Mutations at the interface of an antibody Fv with a DUF995 domain-containing protein

A binder to this site on a DUF995 domain-containing protein must cover aliphatic and aromatic side chains while accommodating the charges and exposed backbone groups that lie among them. The binder here is an antibody Fv. All structures and all shifts in binding come from computation, and none has been checked by experiment.

Target: MFRFAMMAVLMPAMAGAVDWQWADGPAISAALRDQSLIYDNATQSFFASGRTVYDAGEASWGYWAVRGDQYCSQWPPSDGWDCYDVMVKPGKIRFIGVDGSMTDGMVIE

Starting Fv: VH: QVQLVQSGAEVKKPGASVKVSCKAFGYTFTSFAIHWVRQAPGQGLEWVGWILADSGRTRYAQKFQGRVTMTRDTSISTAYMELSRLRSDDTAVYYCARISQPPGPGALAYWGQGTMVTVSS VL: DIQMTQSPSSVSASVGDRVTIACQASQSVSDYLNWYQQRPGKAPQLLIYKVSKLQSGVPSRFSGSGSGTDFTLTINSLQPEDFATYYCQQNYNYPLTFGGGTKLEIK

Predicted starting complex, target first:
């Protein structure tokens, strides 16, 4: 089994040089812990404490956790945990919902 | 306009396999999952699973795990569902479906016309 | 698996009547609850998503309500085209599951 190394974002040598790869639980934790992501109209930061903040003009605070090989979040006042499969490639993280929806974030740190 | 067009009806014997196709029109095929849902005659709807069109990643309902394989060919915007070791209770209409465009509901807004698969001796 | 239980399994009604259809989840599905209409011999059509939001092109006589585990589809002033089978569906957790259906028949 061959894996591409995660590369610094500075060198786009080839179109699509690294394909999306699935992240297991440890890889999800490593990719998100103390990181911030940019989405189309929002940012989200993931703290080692298990807190997360989503800012689309107004900040919303929630909780995040890795459960098995999924990223899960809870957004009070809702008590439900939403869980996602995760794919990664250099500088990008993809969250896959239960319905197969895909949400991509760009790493800013 | 979004359209999903499925392959024609199939008649199979127990123990055989069937592969149903679903060709997508009117949208960027790689941007969405394709779901498969079946309906036995006179019965309700049962989710089989989905495939992500760009990566080929799949999720199957546990009862089909080990018997179903979903694939796709992005060059012709077509998804496939193959069900193996067929038995009579696999007789059903098989639908492909796609969710609404985000930030929409994630509900199945677009459906193929269905493919009747009959399993009989 | 989250079991979705619909009641009643069938209902007879007249044009102009108001009909309610119940859907109960075996555990909370938050607001990830959808409704589909299926006419005989046709594919299902999305009617309502996120409990209460009408899909584009769906008449306002359809409405949805509820939360968590208990949900209701209401059809006000039934029209001839509303005689069909209705399914609820949760998209909160794997596997996605549907209710057993409610067949709405003309009286």
């Amino acid at each position: 089994m061959f894996r591409f190394a995660m590369m610094a974002v500075l060198m786009p040598a080839m179109a699509g040089a690294v394909d999306w790869q699935w992240a297991d639980g440890p890889a999800i934790s490593a990719a998100l812990r103390d990181q911030s992501l940019i989405y189309d109209n929002a940012t989200q930061s993931f703290f080692a404490s298990g807190r997360t903040v989503y800012d689309a003009g107004e900040a919303s605070w929630g909780y995040w956790a890795v459960r098995g090989d999924q990223y899960c979040s809870q957004w009070p006042p809702s008590d439900g945990w939403d869980c996602y499969d995760v794919m990664v490639k250099p500088g990008k993280i993809r969250f896959i919902g239960v319905d197969g929806s895909m949400t991509d974030g760009m790493v800013i740190e | 306009q979004v359209q999903l067009v499925q392959s024609g009806a199939e008649v199979k014997k127990p123990g055989a396999s069937v592969k149903v196709s679903c060709k997508a029109f009117g949208y960027t095929f790689t941007s969405f999952a394709i779901h498969w849902v079946r309906q036995a005659p006179g019965q309700g709807l049962e989710w089989v699973g989905w495939i992500l069109a760009d990566s080929g990643r799949t999720r199957y309902a546990q009862k089909f795990q080990g018997r179903v394989t979903m694939t796709r060919d992005t060059s012709i915007s077509t998804a496939y569902m193959e069900l193996s070791r067929l038995r009579s209770d696999d007789t059903a209409v098989y639908y492909c479906a796609r969710i609404s465009q985000p930030p929409g509901p994630g509900a199945l807004a677009y459906w193929g016309q269905g493919t009747m698969v009959t399993v009989s001796s | 698996d989250i079991q979705m239980t619909q009641s009643p399994s069938s209902v007879s009604a007249s044009v102009g009547d108001r009909v309610t259809i119940a859907c109960q989840a075996s555990q909370s599905v938050s607001d990830y609850l959808n409704w589909y209409q299926q006419r005989p011999g046709k594919a299902p059509q999305l009617l309502i998503y996120k409990v209460s939001k009408l899909q584009s092109g769906v008449p306002s006589r359809f409405s949805g309500s509820g939360s968590g585990t208990d949900f209701t589809l209401t059809i006000n002033s039934l029209q001839p085209e509303d005689f069909a089978t209705y399914y609820c569906q949760q998209n909160y957790n794997y596997p996605l599951t549907f209710g057993g259906g409610t067949k709405l028949e003309i009286k």

Numbering is sequential along each chain. Antibody residues are marked HC (heavy chain) or LC (light chain), and unmarked residues belong to the target. The starting Fv gathers around the stretch from I96 to M102, with salt bridges from HC D54 to R94 and from HC R59 to D85. Each mutant is made from, and compared with, the best design so far, called the parent.

HC W50V/I99L changes a tryptophan that rests on I96 and G100 and hydrogen-bonds to the V98 backbone, along with an isoleucine that contacts S101. The mutant is far inferior by the score. It yields no reliable model of the complex. Loss of the indole's surface and hydrogen bond is a plausible cause, although the two mutations are not separated.

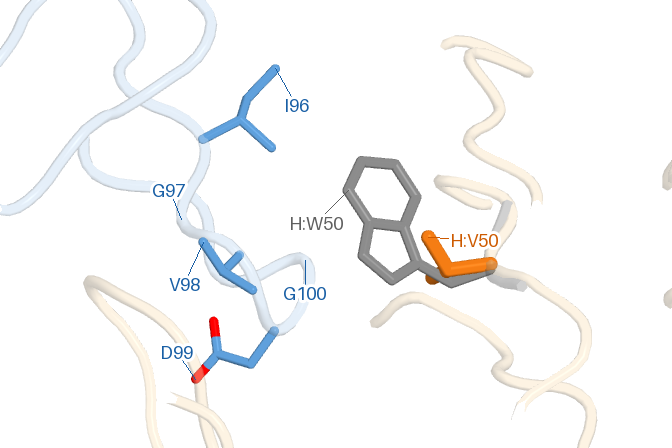
HC W50V laid onto the parent's pose near I96, V98 and G100, with the old side chain gray, the new one orange and target residues blue. Dashes in these pictures mark polar contacts in a single prediction; some don't hold up in repeat predictions, and the text doesn't count them.

LC Y94F removes the hydroxyl from a tyrosine lying against V98. The modelled interface deteriorates sharply, and the Fv can no longer be placed with confidence. Since the ring is retained, the hydroxyl may serve a polar role, perhaps toward nearby D85, that the V98 contact alone does not reveal.

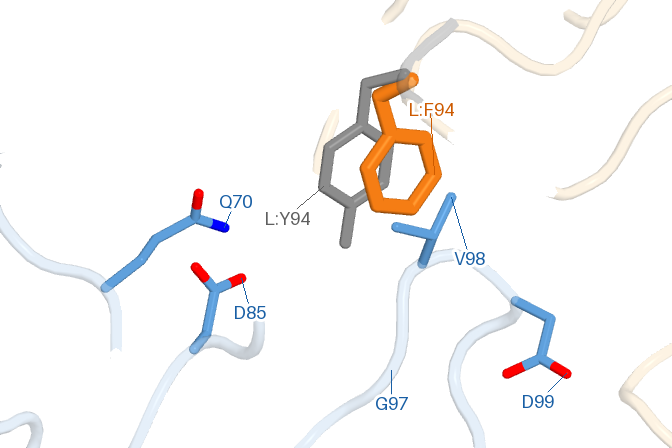
LC Y94F laid onto the parent's pose, with Q70, D85 and V98.

In HC G106I with LC Y92R, the original glycine only grazes D99, and the tyrosine hydrogen-bonds to the W81 backbone. The pair is expected to hurt. The isoleucine now presses on D99, while the arginine keeps the backbone bond and adds a salt bridge to D82. These added contacts do not explain the decline. Covering a carboxylate with hydrocarbon may be costly, but either mutation could be responsible.

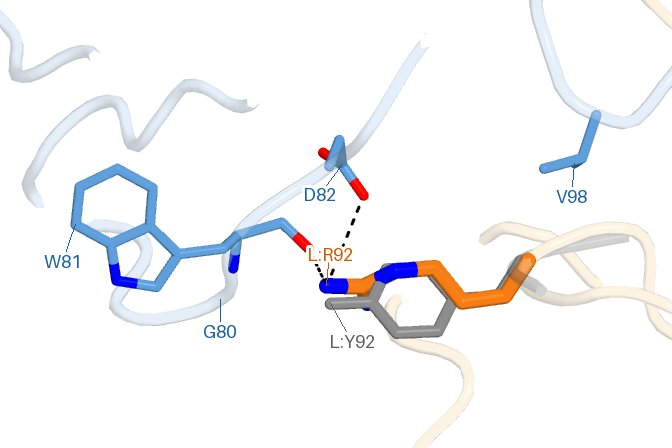
LC Y92R with W81 and D82.

HC G106S gives the same glycine, at the edge of D99, a small polar side chain. This mutant is superior by the score and becomes the parent. The serine still makes only marginal contact with D99 in this model, so the reason is uncertain. A compact hydroxyl group is, however, a chemically suitable neighbor for a carboxylate.

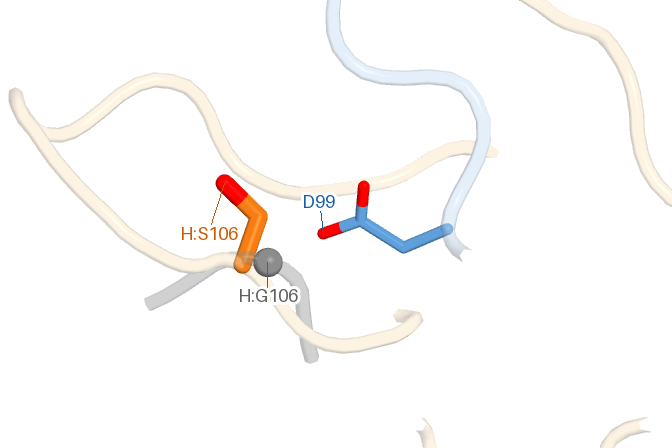
HC G106S with D99.

HC L52Y replaces a leucine nestled against I96 and M102. The result is far inferior by the score, with no dependable binding geometry. A long, rigid aromatic side chain probably fits poorly into the space that the branched leucine occupies.

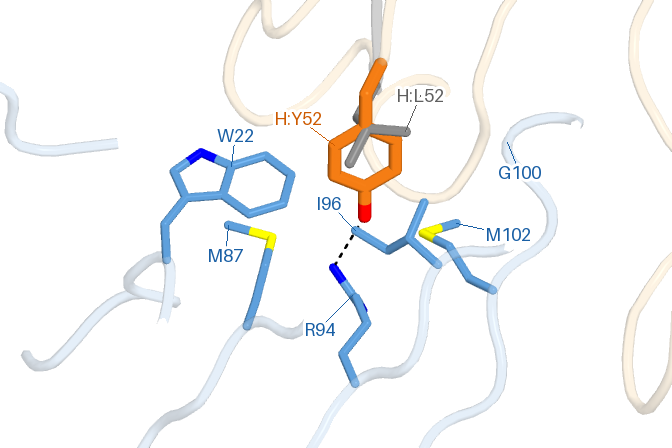
HC L52Y with R94, I96, G100 and M102.

HC I99D with LC N93M alters an isoleucine that lies on D99 and S101 and an asparagine that just brushes V98. The combination is expected to hurt severely, and no trustworthy pose emerges. Repulsion between the new aspartate and D99 is a likely explanation, though a contribution from the methionine cannot be excluded.

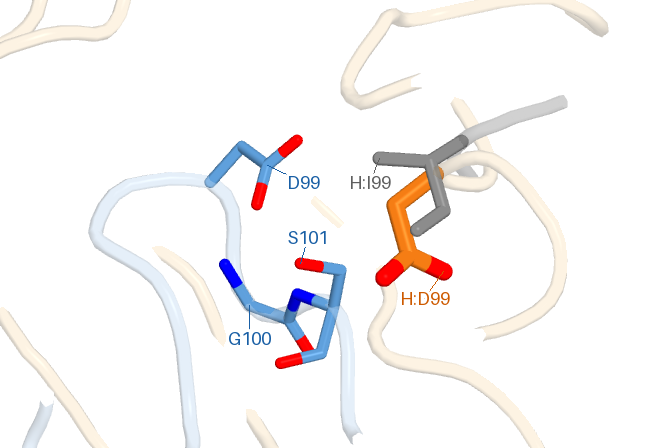
HC I99D with target D99, G100 and S101.

HC R57A truncates an arginine that leans on W22 and M87. The modelled interface improves greatly, and the mutation is carried forward. Alanine preserves both contacts, and HC R59 now also reaches W22. A methyl group appears sufficient for this nonpolar patch. Removing the long, charged side chain may avoid the cost of immobilizing and partly desolvating it, while leaving room for the neighboring arginine.

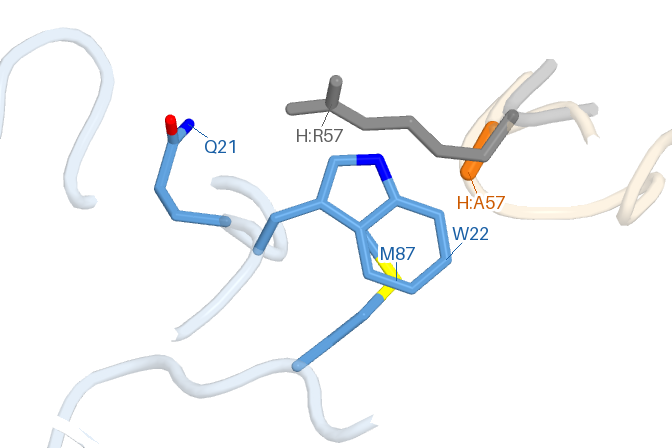
HC R57A with Q21, W22 and M87.

LC Y94I exchanges a tyrosine that, in the current parent, both touches V98 and hydrogen-bonds to D85. By the score, the mutant is inferior. Isoleucine keeps the V98 contact but cannot bond to D85. In addition, LC L96 loses its contact with V98, while HC W50 gains one with D99. Together with the phenylalanine result, this suggests that hydrophobic bulk cannot substitute for the tyrosine hydroxyl.

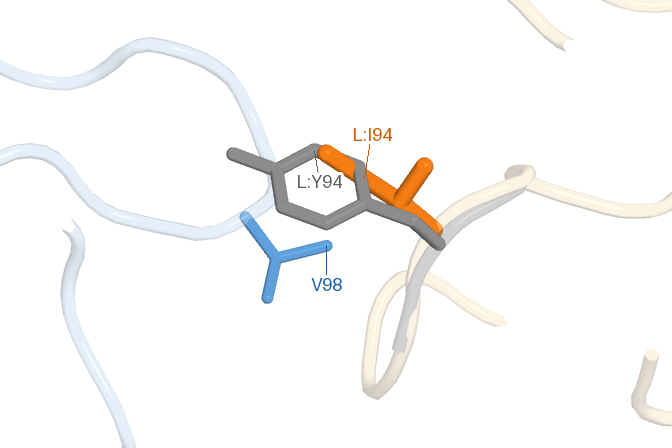
LC Y94I with V98, the parent laid onto the mutant's pose.

LC N93D converts an amide on the fringe of V98 into a carboxylate. The modelled interface is essentially unchanged, and the parent is retained. Aspartate is just as loosely engaged with V98, so its charge probably stays in solvent.

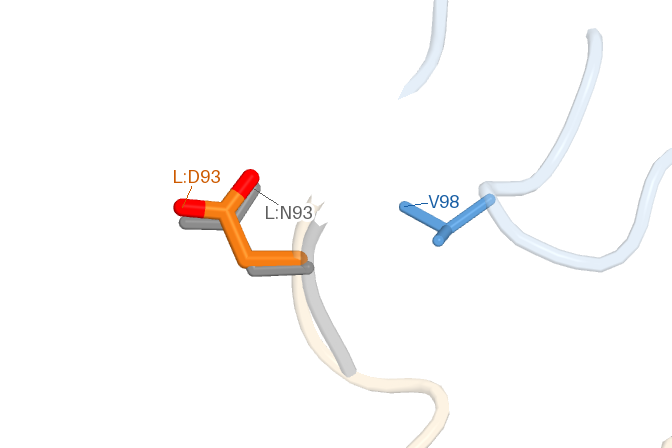
LC N93D with V98.

HC W50Y puts a different aromatic ring in place of the tryptophan that covers I96 and G100 and bonds to the V98 backbone. The mutation is expected to hurt. Tyrosine retains only the G100 contact, and HC L52 loses one of its own with G100. The indole seems to supply both breadth and a well-positioned hydrogen-bond donor, a reading consistent with the earlier mutant that carries valine here.

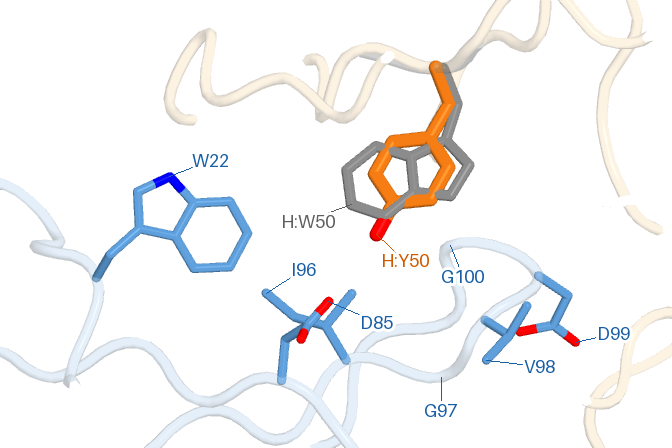
HC W50Y with I96, V98 and G100.

HC R59K keeps the positive charge of an arginine that pairs with D85 and rests on W22. Mutant and parent are about level by the score, so arginine stays. Lysine maintains the salt bridge but gives up W22, which suggests that the charge pairing matters more than the aromatic contact.

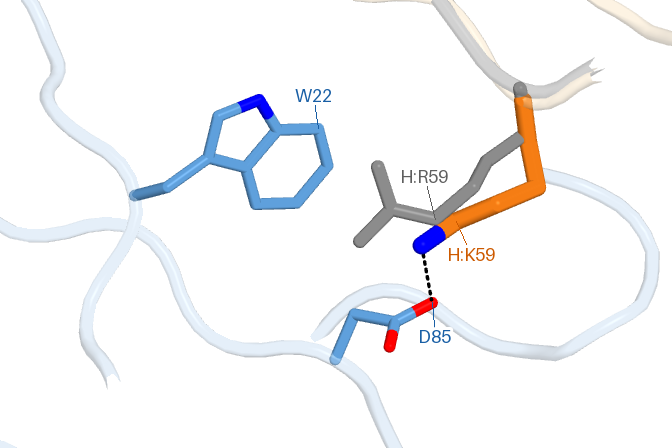
HC R59K with W22 and D85.

HC S55V with LC L96V replaces a serine adjoining W20 and a leucine in contact with V98. The modelled interface improves, and both mutations pass into the parent. HC V55 spans W20 and M87, whereas the shorter LC V96 scarcely reaches V98. Fuller coverage of the tryptophan and methionine could account for the gain, but neither mutation is tested alone.

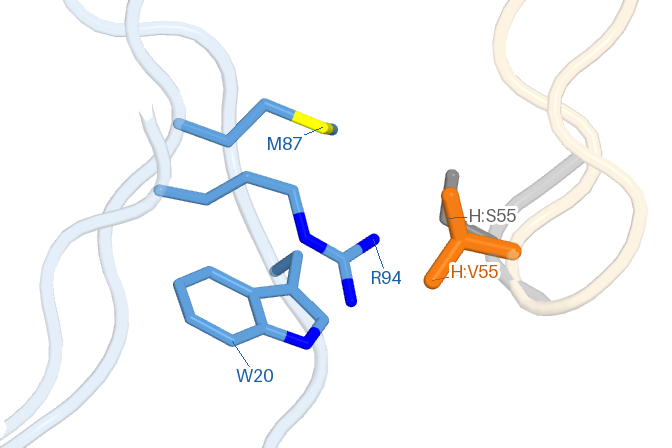
HC S55V with W20, M87 and R94.

HC V55T swaps a methyl for a hydroxyl on the valine that meets W20 and M87. It is expected neither to help nor to hurt appreciably, and valine is kept. Threonine holds on to W20 but loses M87. That contact therefore seems to be worth little, which weakens it as an explanation for the preceding gain. The β-branched shape common to both residues, or the LC mutation, may matter more.

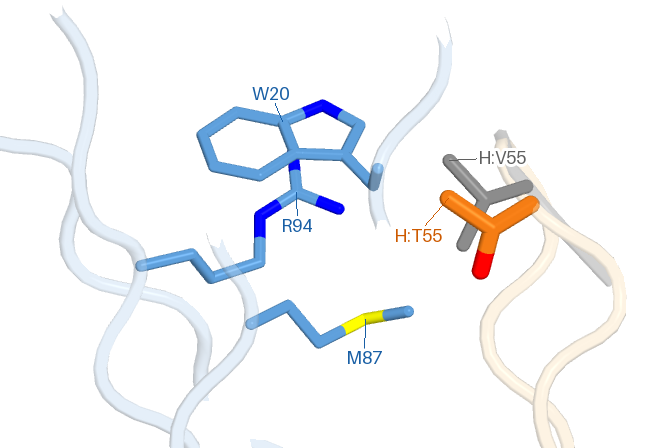
HC V55T with W20, M87 and R94.

HC L52F introduces a phenyl ring where leucine contacts I96 and M102. The modelled interface deteriorates severely. Phenylalanine still touches M102 but no longer meets I96. Because tyrosine also fares badly here, the likely problem is the size and flatness of the ring, with or without a hydroxyl.

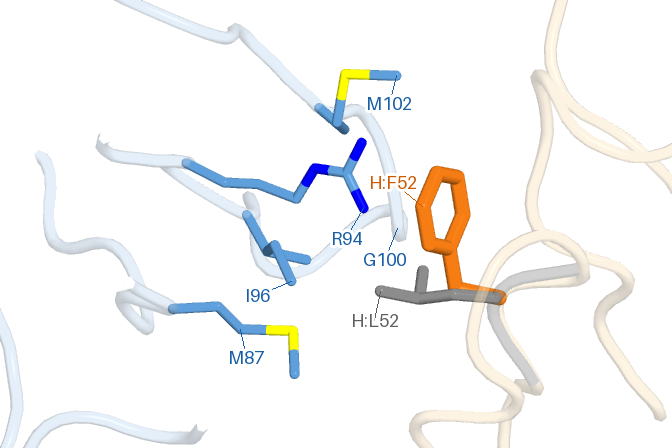
HC L52F with I96, G100 and M102.

LC Y32R/N93L changes a tyrosine that lies against D82 and hydrogen-bonds to it, plus the asparagine bordering V98. The mutant is comparable by the score and is not adopted. Arginine forms a salt bridge with D82, and leucine only skims V98. One polar interaction apparently stands in for another, although opposing effects of the two mutations could also cancel.

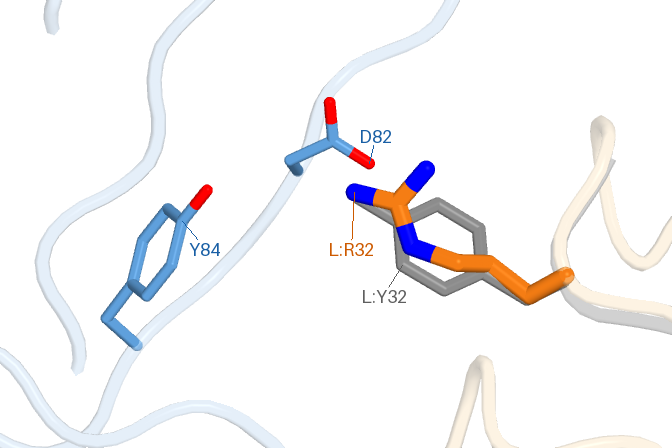
LC Y32R with D82 and Y84.

The best design overall carries HC S55V/R57A/G106S and LC L96V. It is far superior to the starting Fv by the score, and its interface is predicted with confidence. In this model HC S106 hydrogen-bonds to D99, which offers a possible reason for the serine's benefit.

Final Fv: VH: QVQLVQSGAEVKKPGASVKVSCKAFGYTFTSFAIHWVRQAPGQGLEWVGWILADVGATRYAQKFQGRVTMTRDTSISTAYMELSRLRSDDTAVYYCARISQPPGPSALAYWGQGTMVTVSS VL: DIQMTQSPSSVSASVGDRVTIACQASQSVSDYLNWYQQRPGKAPQLLIYKVSKLQSGVPSRFSGSGSGTDFTLTINSLQPEDFATYYCQQNYNYPVTFGGGTKLEIK

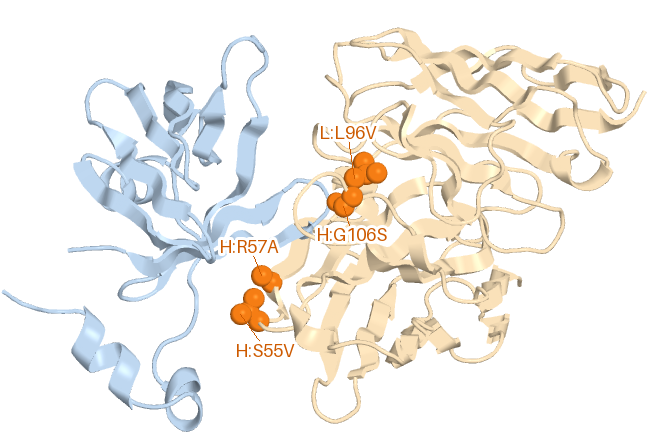
The final complex, with the target pale blue, the Fv pale orange and the side chains that differ from the start as orange spheres.

The predictions favor a binder that fits closely around I96 through M102. At the center they prefer tryptophan at HC 50, covering I96 and G100 while bonding to the V98 backbone, and aliphatic leucine at HC 52 against I96 and M102. They also favor tyrosine at LC 94, whose ring meets V98 and whose hydroxyl can reach D85. Around D99, the preferred design has isoleucine at HC 99 and a small hydrogen-bond donor at HC 106. HC A33 on G100, HC H35 on D99 and HC D54 opposite R94 also form part of the interface, but their importance is untested.

Over W20, W22 and M87, the models favor compact side chains: alanine at HC 57, and valine or threonine at HC 55. Either arginine or lysine at HC 59 serves D85. Tyrosines at LC 32 and LC 92 supply hydrogen bonds to D82 and the W81 backbone, while LC 93 appears to contribute little. The predictions argue against smaller residues at HC 50, aromatic rings at HC 52, arginine at HC 57 and loss of the LC 94 hydroxyl. Less certainly, because the evidence comes from double mutants, they also argue against an acid at HC 99 or a bulky hydrophobe at HC 106, both beside D99.